The starting design was an antibody Fv that sat with both variable domains against its target, a 4-fold beta flower domain-containing protein from Alphaproteobacteria. All structures and binding effects described here came from computation, without experimental measurement.

Target: MDFFDKGGKATCYTPDGEHLYGWTGKPVGYFSDDRVYAFNGKLLGWFSDGWLYDRKNKPALFSSDASGGPTKPVLSVLPVKSVRSVRPIKSVRQVAHVRPVKSLSWSQYSSALYFQQ

Starting design: VH: DVQLQESGPSLVKPSQTLSLTCSVTGDSITNKFLSWIRKFPGNRLEYMGYVWGKTSTYYNPSLKSRISITRDTSKNQYYLDLNSVTTEDTATYYCANLRKGYWGQGTLVTVSA VL: DIVLTQSPATLSVTPGNSVSLSCRASQSISDFLHWYQQKSHESPRLLIKYANTLQSGIPSRFSGSGSGTDFTLSINSVETEDFGMYFCQQSQEMPFTFGGGTKLEIK

Here is the predicted structure of the unmutated complex.
Amino acid sequence: MDFFDKGGKATCYTPDGEHLYGWTGKPVGYFSDDRVYAFNGKLLGWFSDGWLYDRKNKPALFSSDASGGPTKPVLSVLPVKSVRSVRPIKSVRQVAHVRPVKSLSWSQYSSALYFQQ
Amino acid sequence: DVQLQESGPSLVKPSQTLSLTCSVTGDSITNKFLSWIRKFPGNRLEYMGYVWGKTSTYYNPSLKSRISITRDTSKNQYYLDLNSVTTEDTATYYCANLRKGYWGQGTLVTVSA
Amino acid sequence: DIVLTQSPATLSVTPGNSVSLSCRASQSISDFLHWYQQKSHESPRLLIKYANTLQSGIPSRFSGSGSGTDFTLSINSVETEDFGMYFCQQSQEMPFTFGGGTKLEIK
């Protein structure tokens, strides 16, 4: 599953439905149930209906079949995926705060900066 | 404890649609990743596809337009439909959460005239 | 599709001895290799994720190694409960694929 930013640029993907990688092959995060985490254990937000939501529950990144978010842009051409690097050890996860009210406004982290919240 | 249980007919005729249910207890399916896998006679396993949340699906190209994977959150159930079956579709069918390593017990479906 | 080739097809062992099962991929799959046990009339049981990560509740006599194309499941001091089928599975890319299996049986 490939994910795109608000400009339609391919930003990250999951090969296994569990781990997230940048197109350079850098491991950037992972899923735990419907939550998204960085490897340092920080909560990044939520995944639902093809959308990666940020910590304020604003839509940041989307898959091509995503629904229920802002209007999706035209998608850019997919680059070739680089060889994936070895994943770091997963740190203890942050206790997730209550998921905020859903927003239809694009996240300020609609880019690779999603993984640096 | 989370449990997965497949159910459906054990015998289906060629050209018909095979329809199976995966019932989940012990957790909500609302935003979960669920796969269907089948095991043929002779122990060959085939990944059929997944559903993830409401709208995200993947289907193995070998099954193309014959396969549909859906869910009903009010019943906490997943569904597999496989159209236009042949005797080559005879297998034990599993639903599984591959992230957690949970598999159902499997259900044998025989396709025979 | 990525082909996983398991060897041997059948491995006969006396309880108390150690064994190694091989899984070889048709192309590099990095560490995206998982090991399952399946006993007769049971569902698959996940043993090892990502080549070498032992799953909770799995005895420490099980271990995994390898990366790229060559992977090994090792069982130290096989117990009678370990007899059954063993499968590898890759998650490098869709569709996920499985090996043909190794049957571990009593000698």

Residues are numbered sequentially along each chain, not by an antibody scheme. Both chains converged on the target loop from Pro15 to Glu18. Light-chain Tyr50 hydrogen-bonded to target Asp16, Glu18 and His19, while light-chain Lys49 and Asp31 formed salt bridges with target Glu18 and Arg87, respectively. Heavy-chain Trp52 covered a largely nonpolar patch, and heavy-chain Arg99 hydrogen-bonded to the target backbone at Gly17 and Asp33. Each variant was compared with the template, the best design up to that point.

Light-chain S91V, in CDR-L3, increased predicted affinity. Serine had only grazed target Pro15 and Asp16, whereas valine rested against Asp16. Its branched side chain probably filled the space beside this loop better, although heavy-chain Lys32 lost contact with target Asp33. This variant became the template.

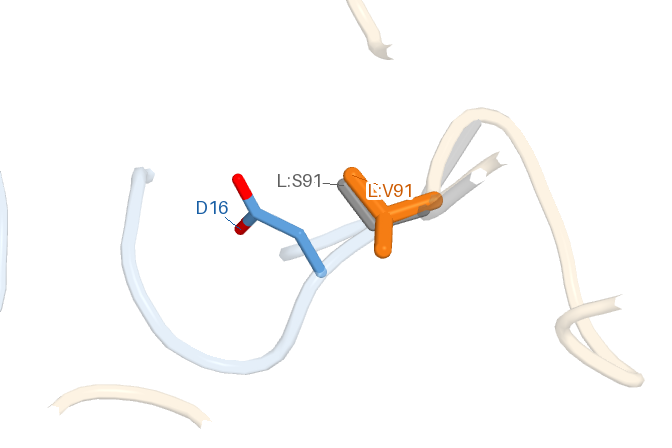
Light-chain S91V is shown beside target Asp16, with the old side chain gray, the new one orange and target residues blue. Each close-up shows one of several predicted models, with close polar atoms joined by dashes; the text counts only contacts that most of the models share.

With light-chain S30P, in CDR-L1, predicted affinity decreased. The serine had brushed target Arg84, and proline made no lasting contact. So small a loss explained little, but proline also restricts the backbone and may have strained the loop.

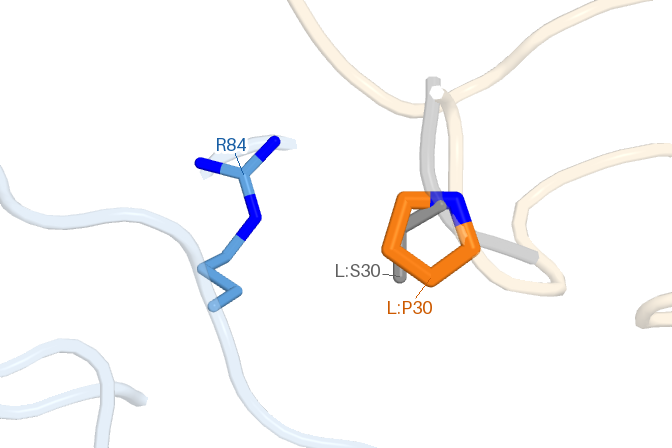
Light-chain S30P is shown with target Arg84.

Combining heavy-chain F33Y in CDR-H1 with light-chain Y50G in CDR-L2 decreased predicted affinity sharply. The new heavy-chain tyrosine only skimmed target Asp16 and Gly17, where phenylalanine had lain against Gly17. Glycine gave up the light-chain tyrosine's hydrogen bonds and its packing against target His19 and Arg87. That looked the greater loss, though the substitutions were not separated.

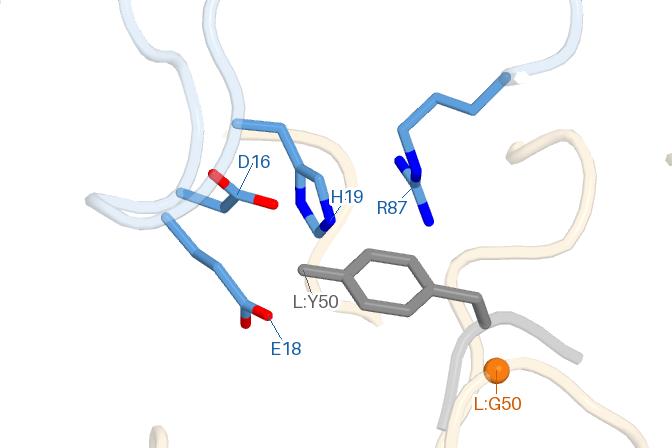
Light-chain Y50G is shown with target Asp16, Glu18, His19 and Arg87.

Predicted affinity also fell steeply with light-chain Y50F and E93D together. Phenylalanine kept the ring against target His19 and Arg87 but, lacking a hydroxyl, made none of the hydrogen bonds. In CDR-L3, aspartate gained a salt bridge to target Arg84, where glutamate had only brushed Pro15. The result suggested that the hydroxyl mattered, without isolating it.

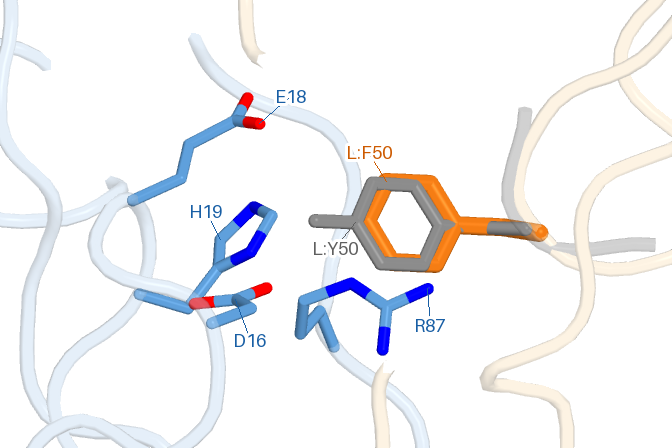
Light-chain Y50F is shown among target Asp16, Glu18, His19 and Arg87.

Light-chain K49M, a framework substitution, caused a large decrease in predicted affinity. Methionine resembles lysine in length but is uncharged, so the salt bridge to target Glu18 gave way to a faint contact. Despite small packing gains elsewhere, this acidic spot appeared to need a positive partner.

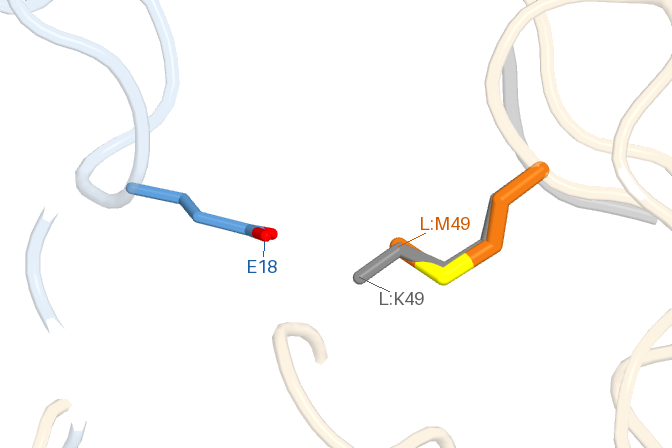
Light-chain K49M is shown next to target Glu18.

Heavy-chain N31D, in CDR-H1, left predicted affinity essentially unchanged. Asparagine had leaned on target Asp34, and aspartate contacted both Asp33 and Asp34, bringing like charges together. A new salt bridge from heavy-chain Lys32 to target Asp33 may have offset the repulsion. The template was retained.

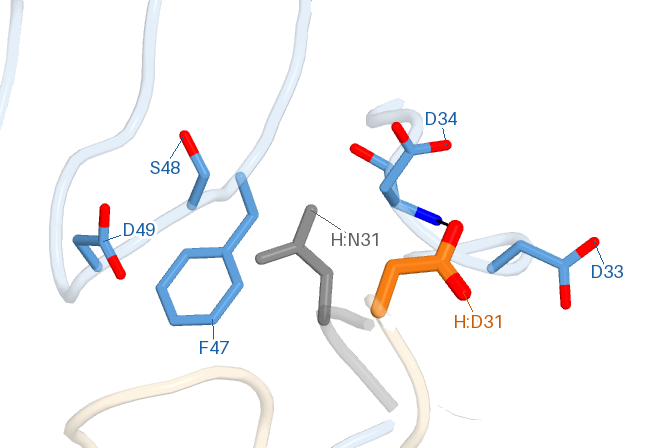
Heavy-chain N31D is shown with target Asp33, Asp34, Phe47, Ser48 and Asp49.

Predicted affinity dropped greatly with heavy-chain Y50Q, in CDR-H2. Tyrosine had scarcely reached target Met1, and glutamine scarcely reached Pro15, so direct contacts did not account for it. The interface shifted, however: some contacts formed, while heavy-chain Trp52 left target Gly17 and heavy-chain Arg99 lost its bond to the target Asp33 backbone. The ring may have supported the surrounding binding surface.

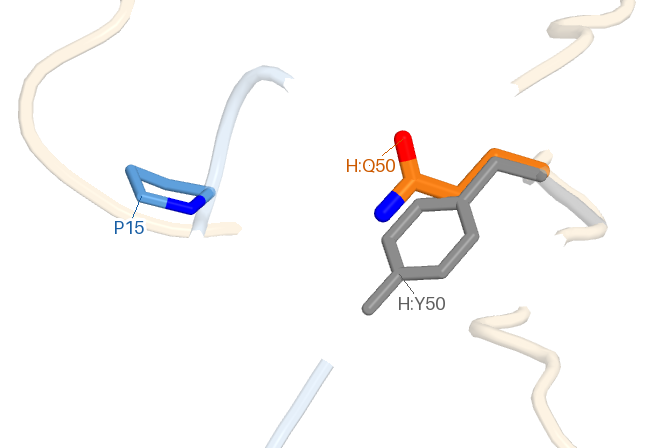
Heavy-chain Y50Q is shown near target Pro15, with the old binder overlaid on the new pose.

Back on the other chain, light-chain Y50K decreased predicted affinity severely. The complex could not be placed reliably, so no new contacts could be read. A flexible lysine presumably could not reproduce tyrosine's flat ring and precisely held hydroxyl, even with acidic target residues nearby.

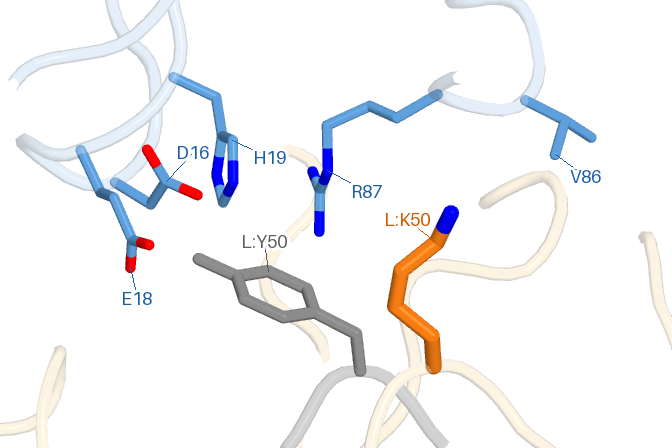
Light-chain Y50K is shown with target Asp16, Glu18, His19, Val86 and Arg87.

Heavy-chain S56K, in CDR-H2, lowered predicted affinity. Where serine had made only glancing contacts, lysine lay against target Met1, Phe47 and Gly50 and formed a salt bridge with Asp65. Yet heavy-chain Trp52 lost target Thr14, and heavy-chain Arg99 lost its bond to the target Asp33 backbone. The longer side chain may have gained its contacts by displacing more useful ones.

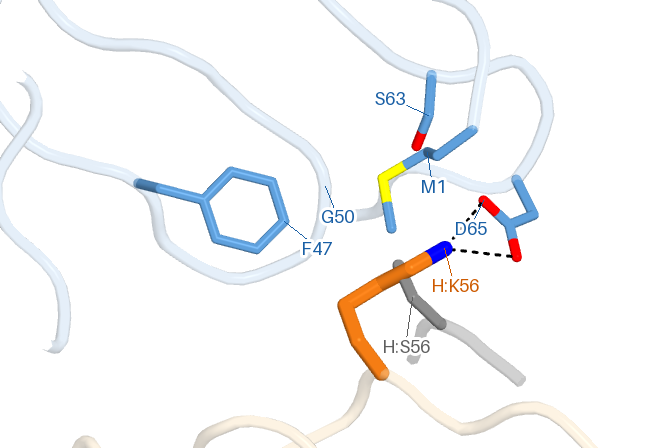
Heavy-chain S56K is shown with target Met1, Phe47, Gly50, Ser63 and Asp65.

A large decrease in predicted affinity followed heavy-chain W52M with light-chain F32Q. In CDR-H2, tryptophan had spanned target Met1, Thr14, Gly17, Phe31 and Phe47, of which methionine kept only the phenylalanines. In CDR-L1, glutamine traded packing against target Pro15, Tyr21 and Arg84 for a hydrogen bond to Arg87. The salt bridges to target Glu18 and Arg87 also vanished. Broad rings seemed to suit these surfaces, but neither substitution could be blamed alone.

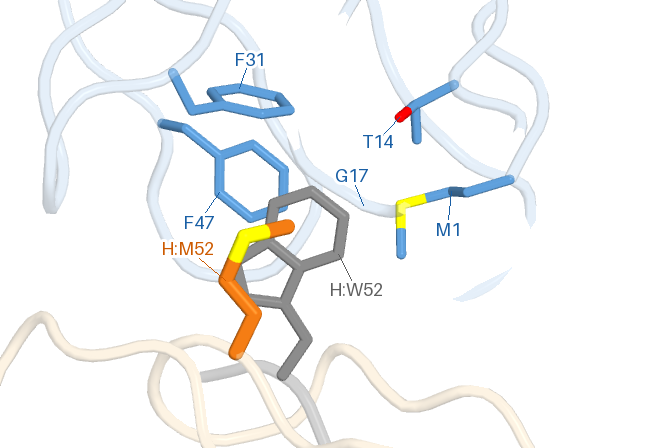
Heavy-chain W52M is shown against target Met1, Thr14, Gly17, Phe31 and Phe47.

Light-chain D31L and F96N together reduced predicted affinity drastically, leaving the binding arrangement uncertain. Leucine in CDR-L1 removed the charge that had paired with target Arg87, and asparagine in CDR-L3 removed the ring that had touched target Asp16. Either or both could have been responsible.

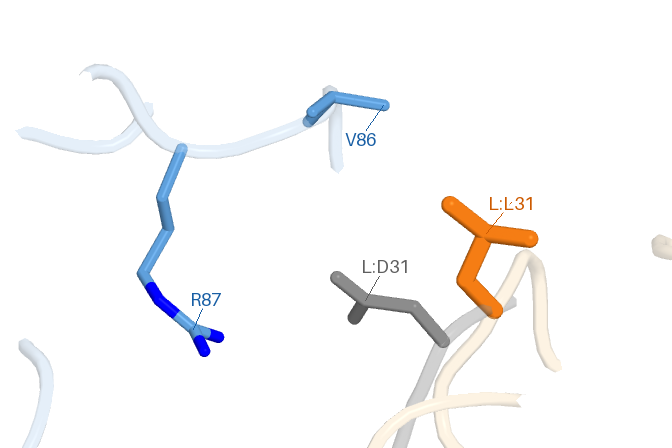
Light-chain D31L is shown with target Val86 and Arg87.

With light-chain Y50H, predicted affinity decreased by a wide margin. Histidine, though aromatic and polar, kept only faint contact with target Glu18, His19 and Arg87, and heavy-chain Arg99 lost its bond to the target Asp33 backbone. The smaller ring was probably too short to rebuild tyrosine's hydrogen-bond network.

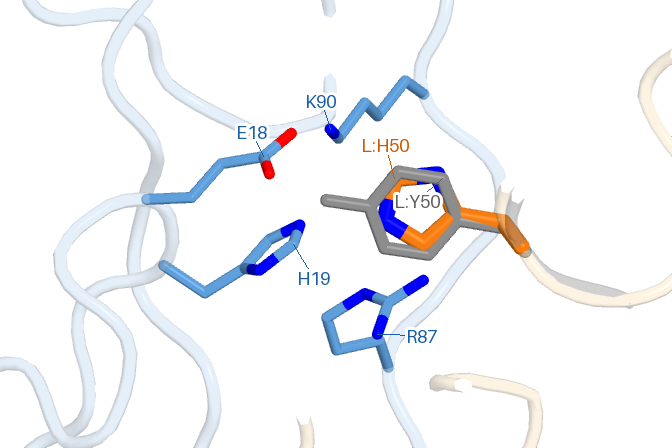
Light-chain Y50H is shown with target Glu18, His19, Arg87 and Lys90, with the old binder overlaid on the new pose.

Light-chain Q92N, in CDR-L3, raised predicted affinity. Asparagine preserved glutamine's backbone and side-chain hydrogen bonds to target Arg84, and light-chain Phe32 gained contact with target Asp16. The shorter amide may have held the same bonds with less flexibility and a closer fit. It joined light-chain Val91 in the template.

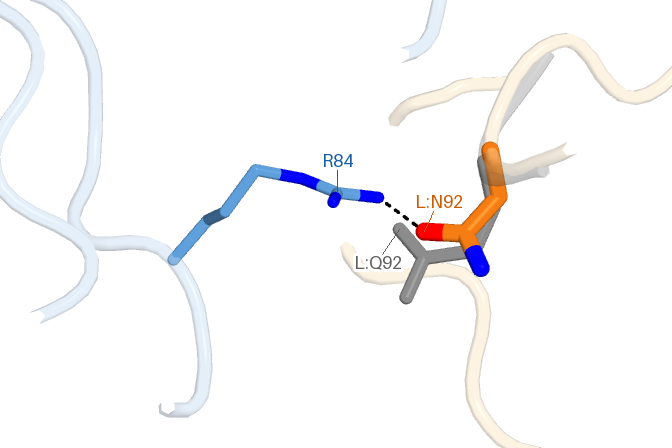
Light-chain Q92N is shown beside target Arg84.

Predicted affinity held roughly steady with heavy-chain F33M plus light-chain F96V. Methionine took over phenylalanine's contact with target Gly17, valine lost the contact with target Asp16, and heavy-chain Ser56 gained a hydrogen bond to target Asp65. Neither ring appeared essential, although opposing effects could have cancelled. The pair was not carried forward.

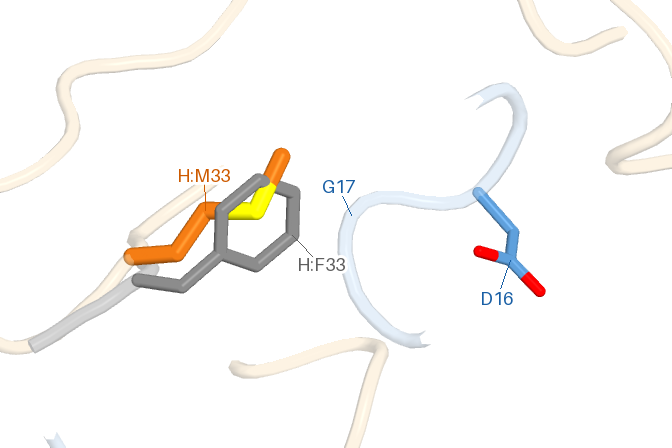
Heavy-chain F33M is shown with target Asp16 and Gly17.

Heavy-chain Y50L decreased predicted affinity. Leucine lost only tyrosine's marginal contact with target Met1, which again explained little. Since both polar and nonpolar replacements had cost something, a structural role for this tyrosine seemed plausible.

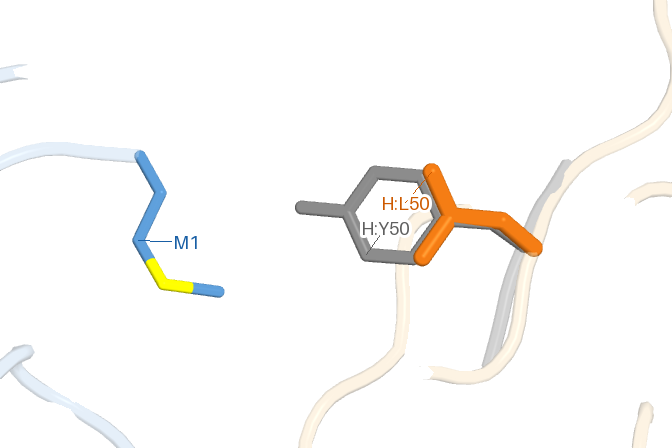
Heavy-chain Y50L is shown near target Met1.

Light-chain Y50H, repeated on the template containing light-chain Asn92, again lowered predicted affinity, though less severely. This time histidine hydrogen-bonded to target Asp16 and rested on Arg87, but it lacked tyrosine's bonds to Glu18 and His19. Partial mimicry apparently fell short.

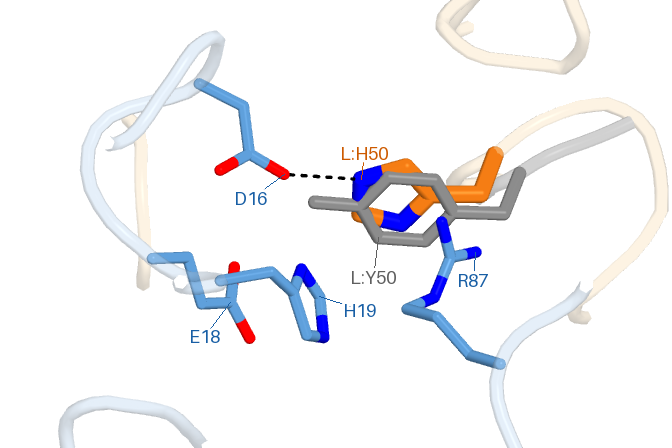
Light-chain Y50H is shown among target Asp16, Glu18, His19 and Arg87.

Pairing heavy-chain R99G in CDR-H3 with light-chain F32L brought a decrease in predicted affinity. Glycine surrendered arginine's hydrogen bonds to the target backbone at Gly17 and Asp33, along with close packing against Glu18 and Phe31. Leucine kept target Arg84 but lost Pro15, Asp16 and Tyr21. Both changes thinned the interface, and their shares could not be told apart.

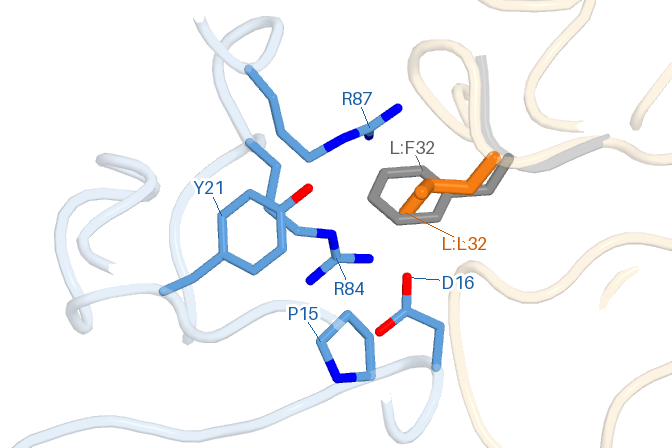
Light-chain F32L is shown with target Pro15, Asp16, Tyr21, Arg84 and Arg87.

Heavy-chain F33L together with light-chain S30N increased predicted affinity. Leucine maintained the contact with target Gly17, while asparagine hydrogen-bonded to the backbone of target Arg84, which serine had only brushed. The new bond offered a plausible explanation, but neither substitution was tested alone. Both entered the template.

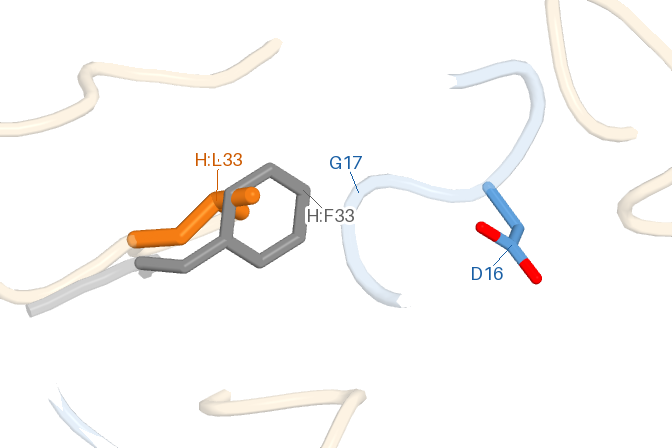
Heavy-chain F33L is shown with target Asp16 and Gly17.

That variant was the best overall, carrying heavy-chain F33L and light-chain S30N, S91V and Q92N. Its predicted affinity was far above that of the starting design, and its interface was modelled with confidence. In it, heavy-chain Thr55 and Ser56 also hydrogen-bonded to target Asp65, and heavy-chain Lys100 formed a salt bridge with target Asp33.

Final design: VH: DVQLQESGPSLVKPSQTLSLTCSVTGDSITNKLLSWIRKFPGNRLEYMGYVWGKTSTYYNPSLKSRISITRDTSKNQYYLDLNSVTTEDTATYYCANLRKGYWGQGTLVTVSA VL: DIVLTQSPATLSVTPGNSVSLSCRASQSINDFLHWYQQKSHESPRLLIKYANTLQSGIPSRFSGSGSGTDFTLSINSVETEDFGMYFCQQVNEMPFTFGGGTKLEIK

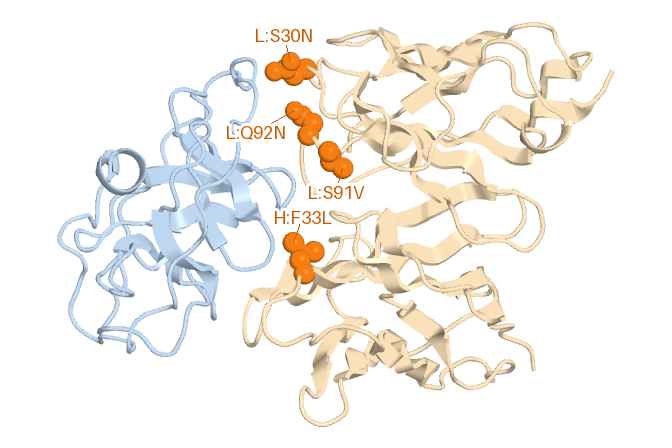
The whole final complex is shown with the target pale blue, the binder pale orange and the side chains that differ from the start as orange spheres.

For this target, the predictions favored a binder built around the stretch from Pro15 to His19 and the arginines at 84 and 87. The clearest requirements were tyrosine at light-chain 50, supplying both ring and hydroxyl, and a positive charge at light-chain 49 facing target Glu18. Tyrosine was also preferred at heavy-chain 50, despite little direct contact. Evidence from paired substitutions supported, less firmly, keeping broad aromatics at heavy-chain 52 and light-chain 32, arginine at heavy-chain 99, and an acid at light-chain 31 opposite target Arg87.

Around that core, the predictions favored modest refinements: valine at light-chain 91 against target Asp16, and short amides at light-chain 92 and probably 30 toward target Arg84. Heavy-chain 33 accommodated nonpolar side chains without a ring over target Gly17. The changes to avoid were proline at light-chain 30, a long lysine at heavy-chain 56, and any that sacrificed the central hydrogen bonds or salt bridges, even in exchange for new contacts at the edge.